# Substitutions in a minibinder against ribosomal protein uL22

The starting design was a 92-residue minibinder with three helices, and it could not be placed reliably on its target, the large ribosomal subunit protein uL22 of *Acetivibrio thermocellus*. All structures and outcomes here were computed, not measured.

Target sequence: MLTKREKKELGIGKDQGKAILRYARISPRKVRIVLDLIKGKDIDEAYAILRYTPKAASSILFKLLKSAEANATNNNGLNRDNLYVAEAYADQGPTLKRILPRARGSADRIRKRTSHITLVVKERS

Starting binder sequence: DYYPPLDEDFSGYSAAQMRKLLRAVREVNREIVEKAKSGDEADEALARKAEDNLFRIYFAVQDGEVPNLSPEVRAELIAELDARIQEVEARI

The two are predicted to dock like this:
Amino acid sequence: MLTKREKKELGIGKDQGKAILRYARISPRKVRIVLDLIKGKDIDEAYAILRYTPKAASSILFKLLKSAEANATNNNGLNRDNLYVAEAYADQGPTLKRILPRARGSADRIRKRTSHITLVVKERS
Amino acid sequence: DYYPPLDEDFSGYSAAQMRKLLRAVREVNREIVEKAKSGDEADEALARKAEDNLFRIYFAVQDGEVPNLSPEVRAELIAELDARIQEVEARI
């Protein structure tokens, strides 16, 4: 059962479907390239774009778009056939500072940027 | 339906309290992530929320939000948290 805060974050009870993925292991710059391809598209077109775009972000965004669709249809009663990607953006998350397993105890560290990714689907008027 | 709070203040936590929290979060996350393998979208959303707590703990330890940890304990917790995060990455 989702808490009141979680329902607010997901936009439950509104005319939209919203999904958020925090701490995605992809830089905001890289994910924004793919987000820009799907922004404004009907969800079926967006799924097709994601399926056939050979980028790391594509599979992540495909799953996130499915979650946004499910929130729109199952939670808010929207018509799937009218849904489009109304908002698609990434915020910079914190940086992962990993120590390489084979290089533990040395100066070899990997810094990986993370992203907080938001997709919002809405019905076209 | 266990969700540790994302806004937890860890500044007063001891090493023992952090380990206890991590064990609880791992157990709940394991159950939730296994259920989400069915592909159900509500279960997937729950799994993402549970995984957020793991990352929240990781970054709290990494970024000095738990000042009561010795450098040795901090390194130990980071190594364990990184292993758990790699398991999450394999799910995605």

Each step made substitutions in the baseline, meaning the best binder so far, and was compared with it.

## Step 1: Y3E/K49H

Tyr3, in a binder loop, became glutamate, and Lys49, in helix 2, became histidine. Without a reliable pose, neither original residue had assignable contacts. Weaker binding was computed for Y3E/K49H, and the pair was dropped. The variant's placement was also uncertain, so contacts could not explain the loss.

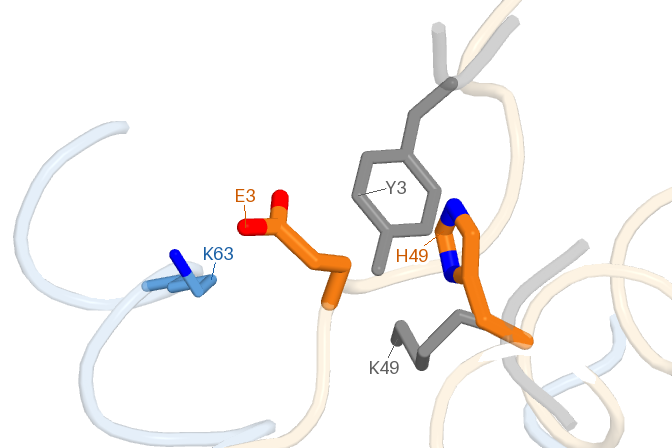
K49H and Y3E with target Lys63, the old binder overlaid on the new pose; old side chains are gray, new ones orange and target residues blue. These views use one predicted model apiece and draw its polar contacts as dashes; a bond that most other predictions lack is treated as absent in the text.

## Step 2: A79Y/D82E

In helix 3, small Ala79 became a bulky tyrosine, and Asp82 became the longer glutamate. The variant was predicted to lose affinity and was set aside, with no dependable structure to show why.

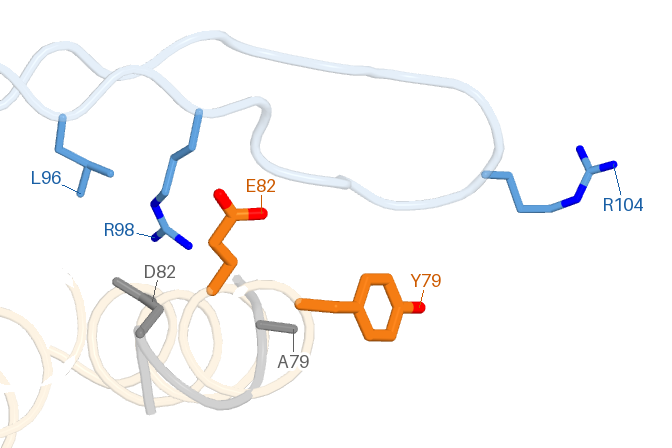
D82E and A79Y with target Leu96, Arg98 and Arg104.

## Step 3: D52Q/D82Q

Neutral glutamine replaced both Asp52 in helix 2 and Asp82 in helix 3. On this prediction, D52Q/D82Q would make binding weaker, so the baseline stood. Removing two acids might suit a basic target poorly, though no trustworthy contacts supported that idea.

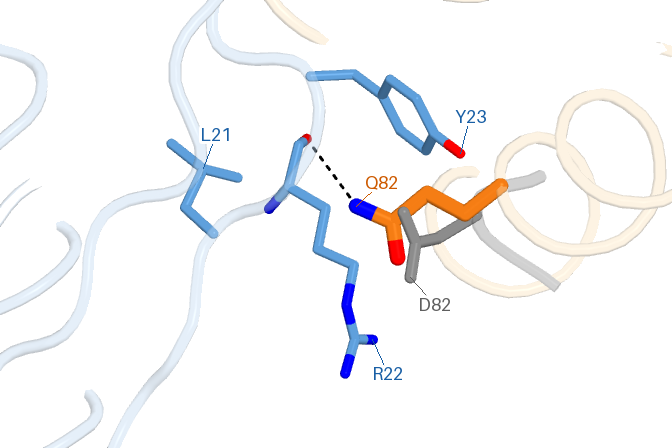
D82Q with target Leu21, Arg22 and Tyr23, the old binder overlaid on the new pose.

## Step 4: L46E/D82E

Hydrophobic Leu46 in helix 2 became glutamate, as did Asp82. The variant's predicted affinity decreased, and it was discarded. Its pose was unresolved, but extra negative charge did not appear to be a general remedy.

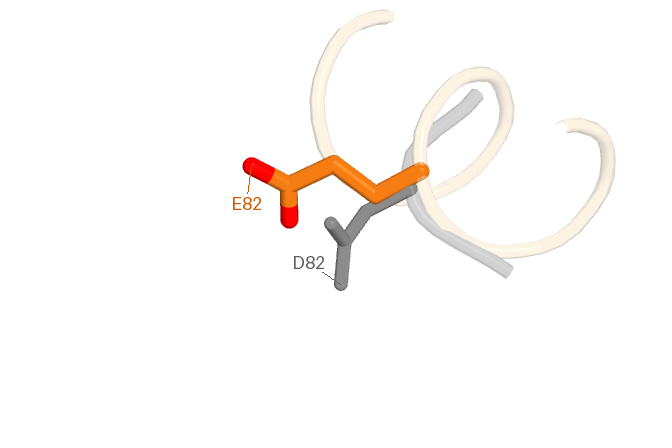
D82E, the old binder overlaid on the new pose, with no target residue close enough to draw.

## Step 5: F55M/F59Q

Helix 2 gave up two aromatic rings, Phe55 for flexible methionine and Phe59 for polar glutamine. The computation gave weaker binding, and the baseline stayed. Lost hydrophobic surface was a possible cause, but the two effects could not be separated.

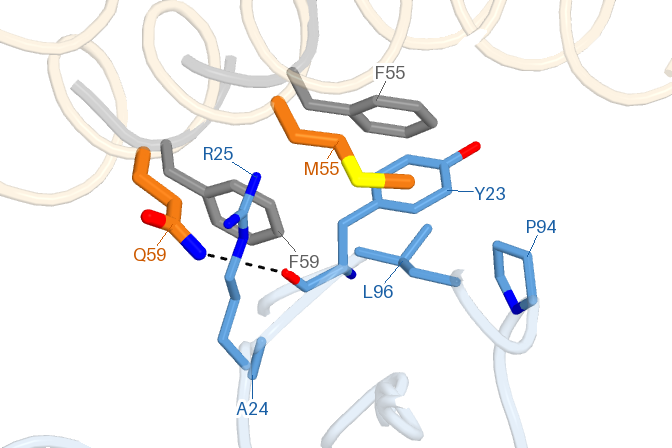
F59Q and F55M with target Tyr23, Arg25, Pro94 and Leu96, the old binder overlaid on the new pose.

## Step 6: R48Q/Y58F

Also in helix 2, Arg48 lost its charge and Tyr58 its hydroxyl. The variant was expected to keep roughly the baseline's affinity and was not adopted. It still had no well-defined position on the target.

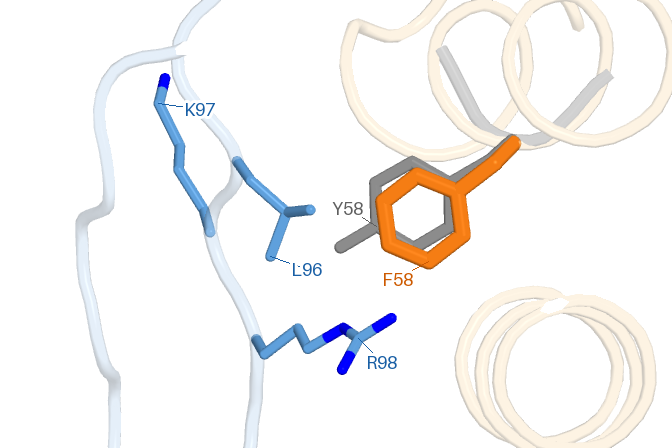
Y58F with target Leu96, Lys97 and Arg98.

## Step 7: Q62E/R91Q

Gln62 in helix 2 became acidic, and Arg91 in the C-terminal loop became neutral. The prediction was that this would weaken binding, so neither was kept. As in step 4, a more negative binder fared worse, for no identifiable structural reason.

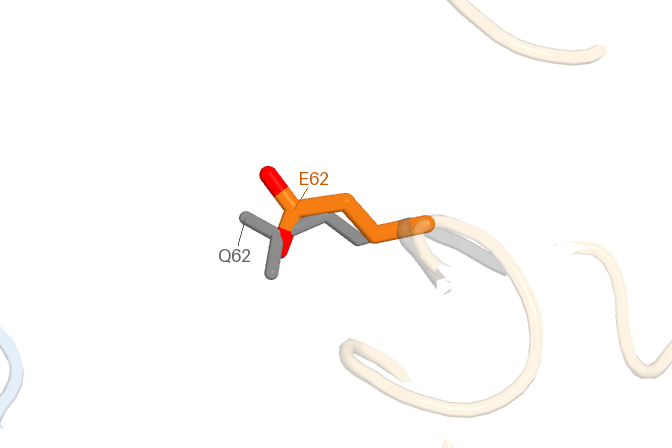
Q62E, the old binder overlaid on the new pose, with no target residue within drawing range.

## Step 8: F59L/Q86D

Phe59 became the smaller, still hydrophobic leucine, and Gln86 in helix 3 became aspartate. Modelled affinity decreased, leaving the baseline in place. The pose was too uncertain to interpret.

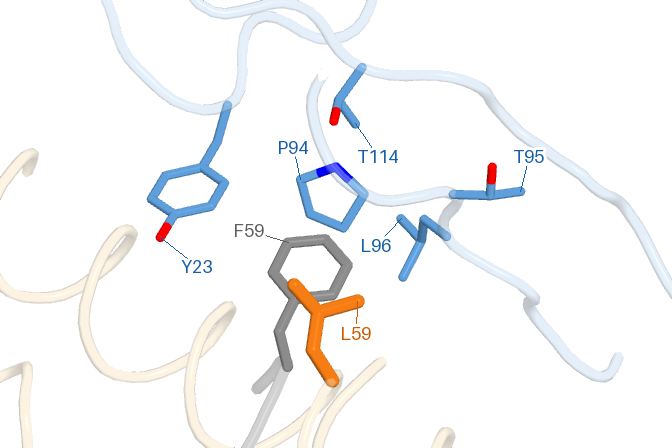
F59L with target Tyr23, Pro94, Thr95, Leu96 and Thr114.

## Step 9: Y3K/D52I

Lysine replaced the loop's Tyr3, and branched, nonpolar isoleucine replaced Asp52. Binding was computed to be weaker, and the pair was rejected. A more positive binder might be less attracted to this target, although that remained conjecture.

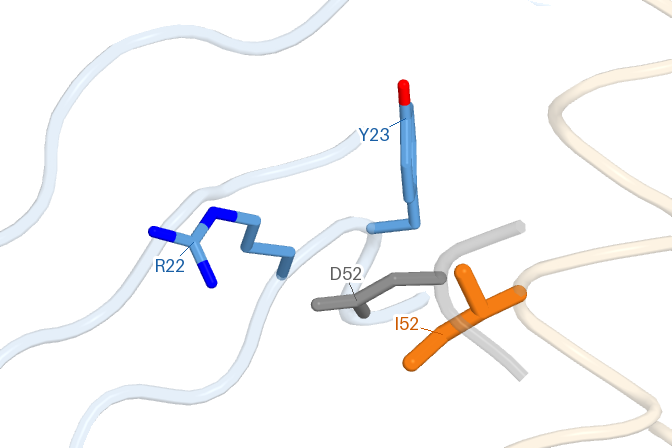
D52I with target Arg22 and Tyr23.

## Step 10: E41D/A79E

Glu41 in helix 2 was shortened to aspartate, and Ala79 became glutamate. The variant was predicted to lose affinity, again without interpretable contacts. The starting design remained the baseline.

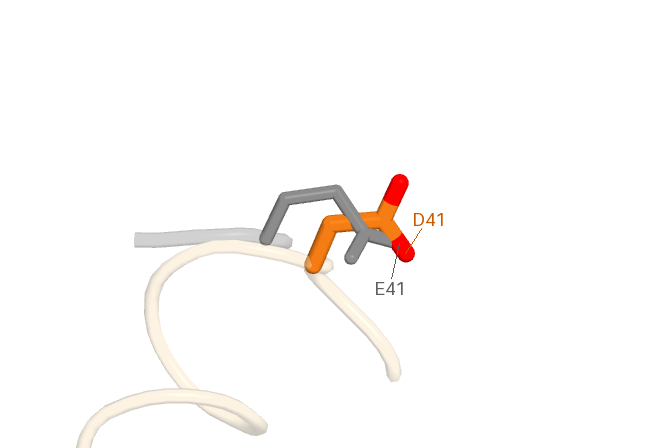
E41D, the old binder overlaid on the new pose, with no target residue near enough to show.

## Step 11: E51Y/A75E

Glu51 in helix 2 became tyrosine, and Ala75 in helix 3 became glutamate; neither original residue had assignable contacts. On this prediction, E51Y/A75E would make binding far stronger, and it became the baseline.

The binder now had a defined pose. Its Tyr51 lay against target Leu21 and Tyr23 and hydrogen-bonded to the backbone of Tyr23, while its Glu75 made no consistent target contact. Tyrosine combines a broad packing surface with a directional hydrogen bond, making it the likelier contributor, although neither substitution was tested alone.

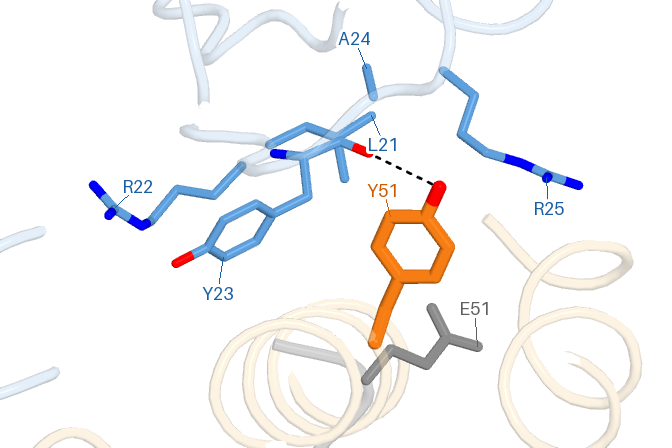
E51Y with target Leu21, Arg22, Tyr23, Ala24 and Arg25.

## Step 12: F55M/E89P

Binder Phe55, which rested against target Tyr23, Arg25 and Leu96, became methionine. Glu89 in the C-terminal loop, which formed a salt bridge with target Arg25, became proline. Predicted affinity increased greatly, and both were carried forward.

Met55 packed against target Tyr23, and Pro89 made a backbone hydrogen bond to target Arg25. Binder Tyr51 also gained a hydrogen bond to Arg25, while target Lys63 gained a backbone hydrogen bond from binder Ala36 and packing from binder Glu44. Binder Tyr51 and Ile92 lost their packing against target Leu21.

Proline may have stiffened the loop while the slimmer methionine made room around Arg25. F55M had also been part of the unfavorable pair in step 5, so it could not be credited on its own.

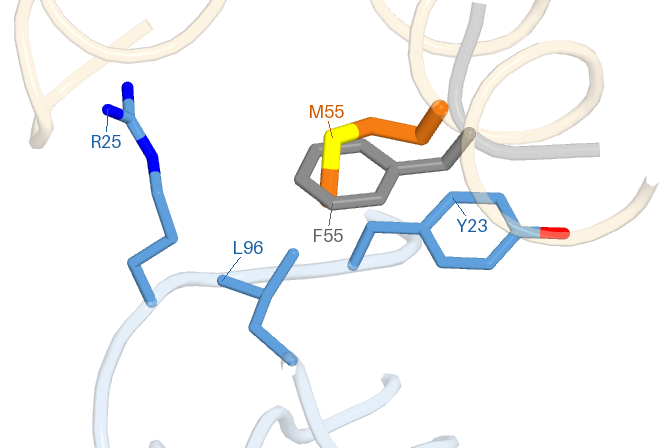
F55M with target Tyr23, Arg25 and Leu96.

## Step 13: E44I/I92L

Glu44 in helix 2, which packed against target Lys63 and formed a salt bridge with it, became isoleucine. The binder's last residue, Ile92, which only grazed target Leu21 and Lys63, became leucine. Tighter binding was computed for E44I/I92L, making it the baseline.

Ile44 kept the packing against Lys63, and Leu92 settled against Leu21, although binder Arg91 lost a backbone hydrogen bond to Lys63. Lysine has a long hydrocarbon stem, so better nonpolar fit there or at Leu21 plausibly outweighed the lost polar contacts.

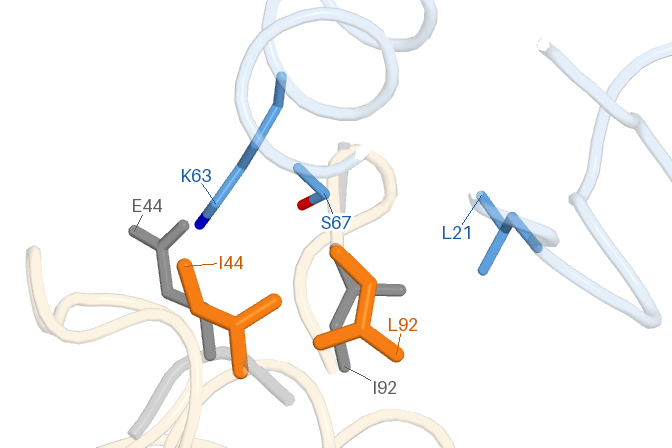
E44I and I92L with target Leu21, Lys63 and Ser67.

## Step 14: R48E/F59M

Binder Arg48, which lay against target Leu21 and hydrogen-bonded to target Ser67, became glutamate. Binder Phe59, which touched target Tyr23, Pro94, Thr95 and Leu96, became methionine. The variant was predicted to suffer a large loss of affinity and was not kept.

The binder could no longer be placed reliably. Shortening and reversing the charge at position 48, removing the ring at 59, or both probably disrupted important contacts.

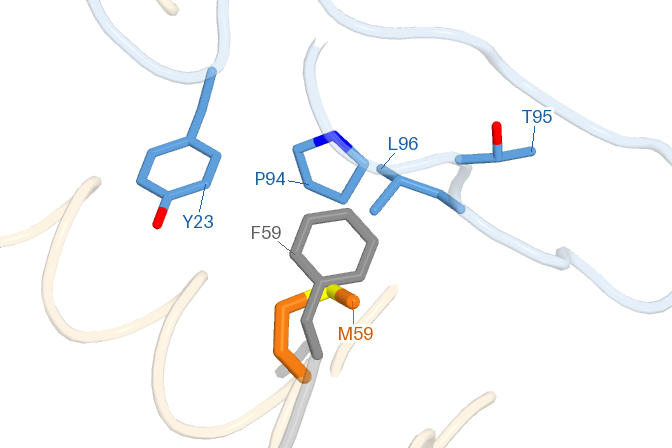
F59M with target Tyr23, Pro94, Thr95 and Leu96.

## The final design: E44I/E51Y/F55M/A75E/E89P/I92L

The best design came from step 13. It had a confidently modelled interface and was predicted to bind far better than the start.

Final binder sequence: DYYPPLDEDFSGYSAAQMRKLLRAVREVNREIVEKAKSGDEADIALARKAYDNLMRIYFAVQDGEVPNLSPEVREELIAELDARIQEVPARL

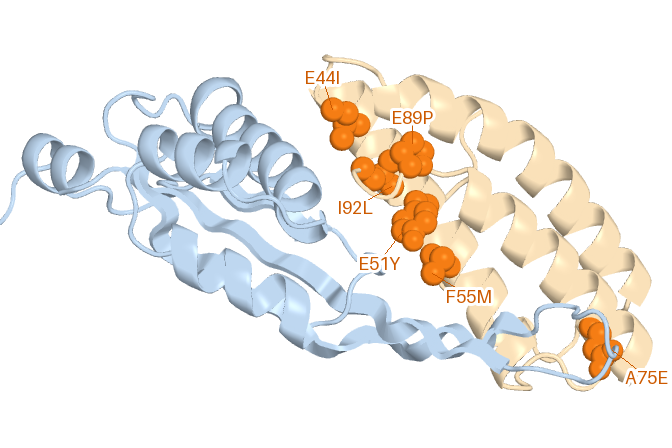
The whole final complex, with the target pale blue, the binder pale orange and side chains that differ from the start as orange spheres.

## What this target wants from a binder

The predictions favored an aromatic and hydrophobic face on helix 2, covering target Tyr23 and the strand from Pro94 to Leu96. Binder Tyr51 supplied both packing and hydrogen bonds, alongside Met55, Tyr58 and Phe59. Aliphatic side chains at binder positions 44 and 92 suited target Lys63 and Leu21, respectively.

Around that face, the favored design used specific polar contacts. Binder Asp52 and Asp82 formed salt bridges with target Arg22 and Arg98, respectively. Binder Glu41 and Arg48 hydrogen-bonded to target Ser67, and binder Gln62 to the backbone of target Thr95 and Lys97. Binder Ile85, Val88 and Pro89 held target Arg25 through backbone hydrogen bonds.

The predictions argued against replacing binder Phe59, Asp52 or Asp82, or reversing the charge of Arg48, with the caution that all were tested in pairs, mostly without a reliable pose. They also gave no support to adding acids indiscriminately: two favorable steps each gave up a salt bridge while gaining packing or hydrogen bonds.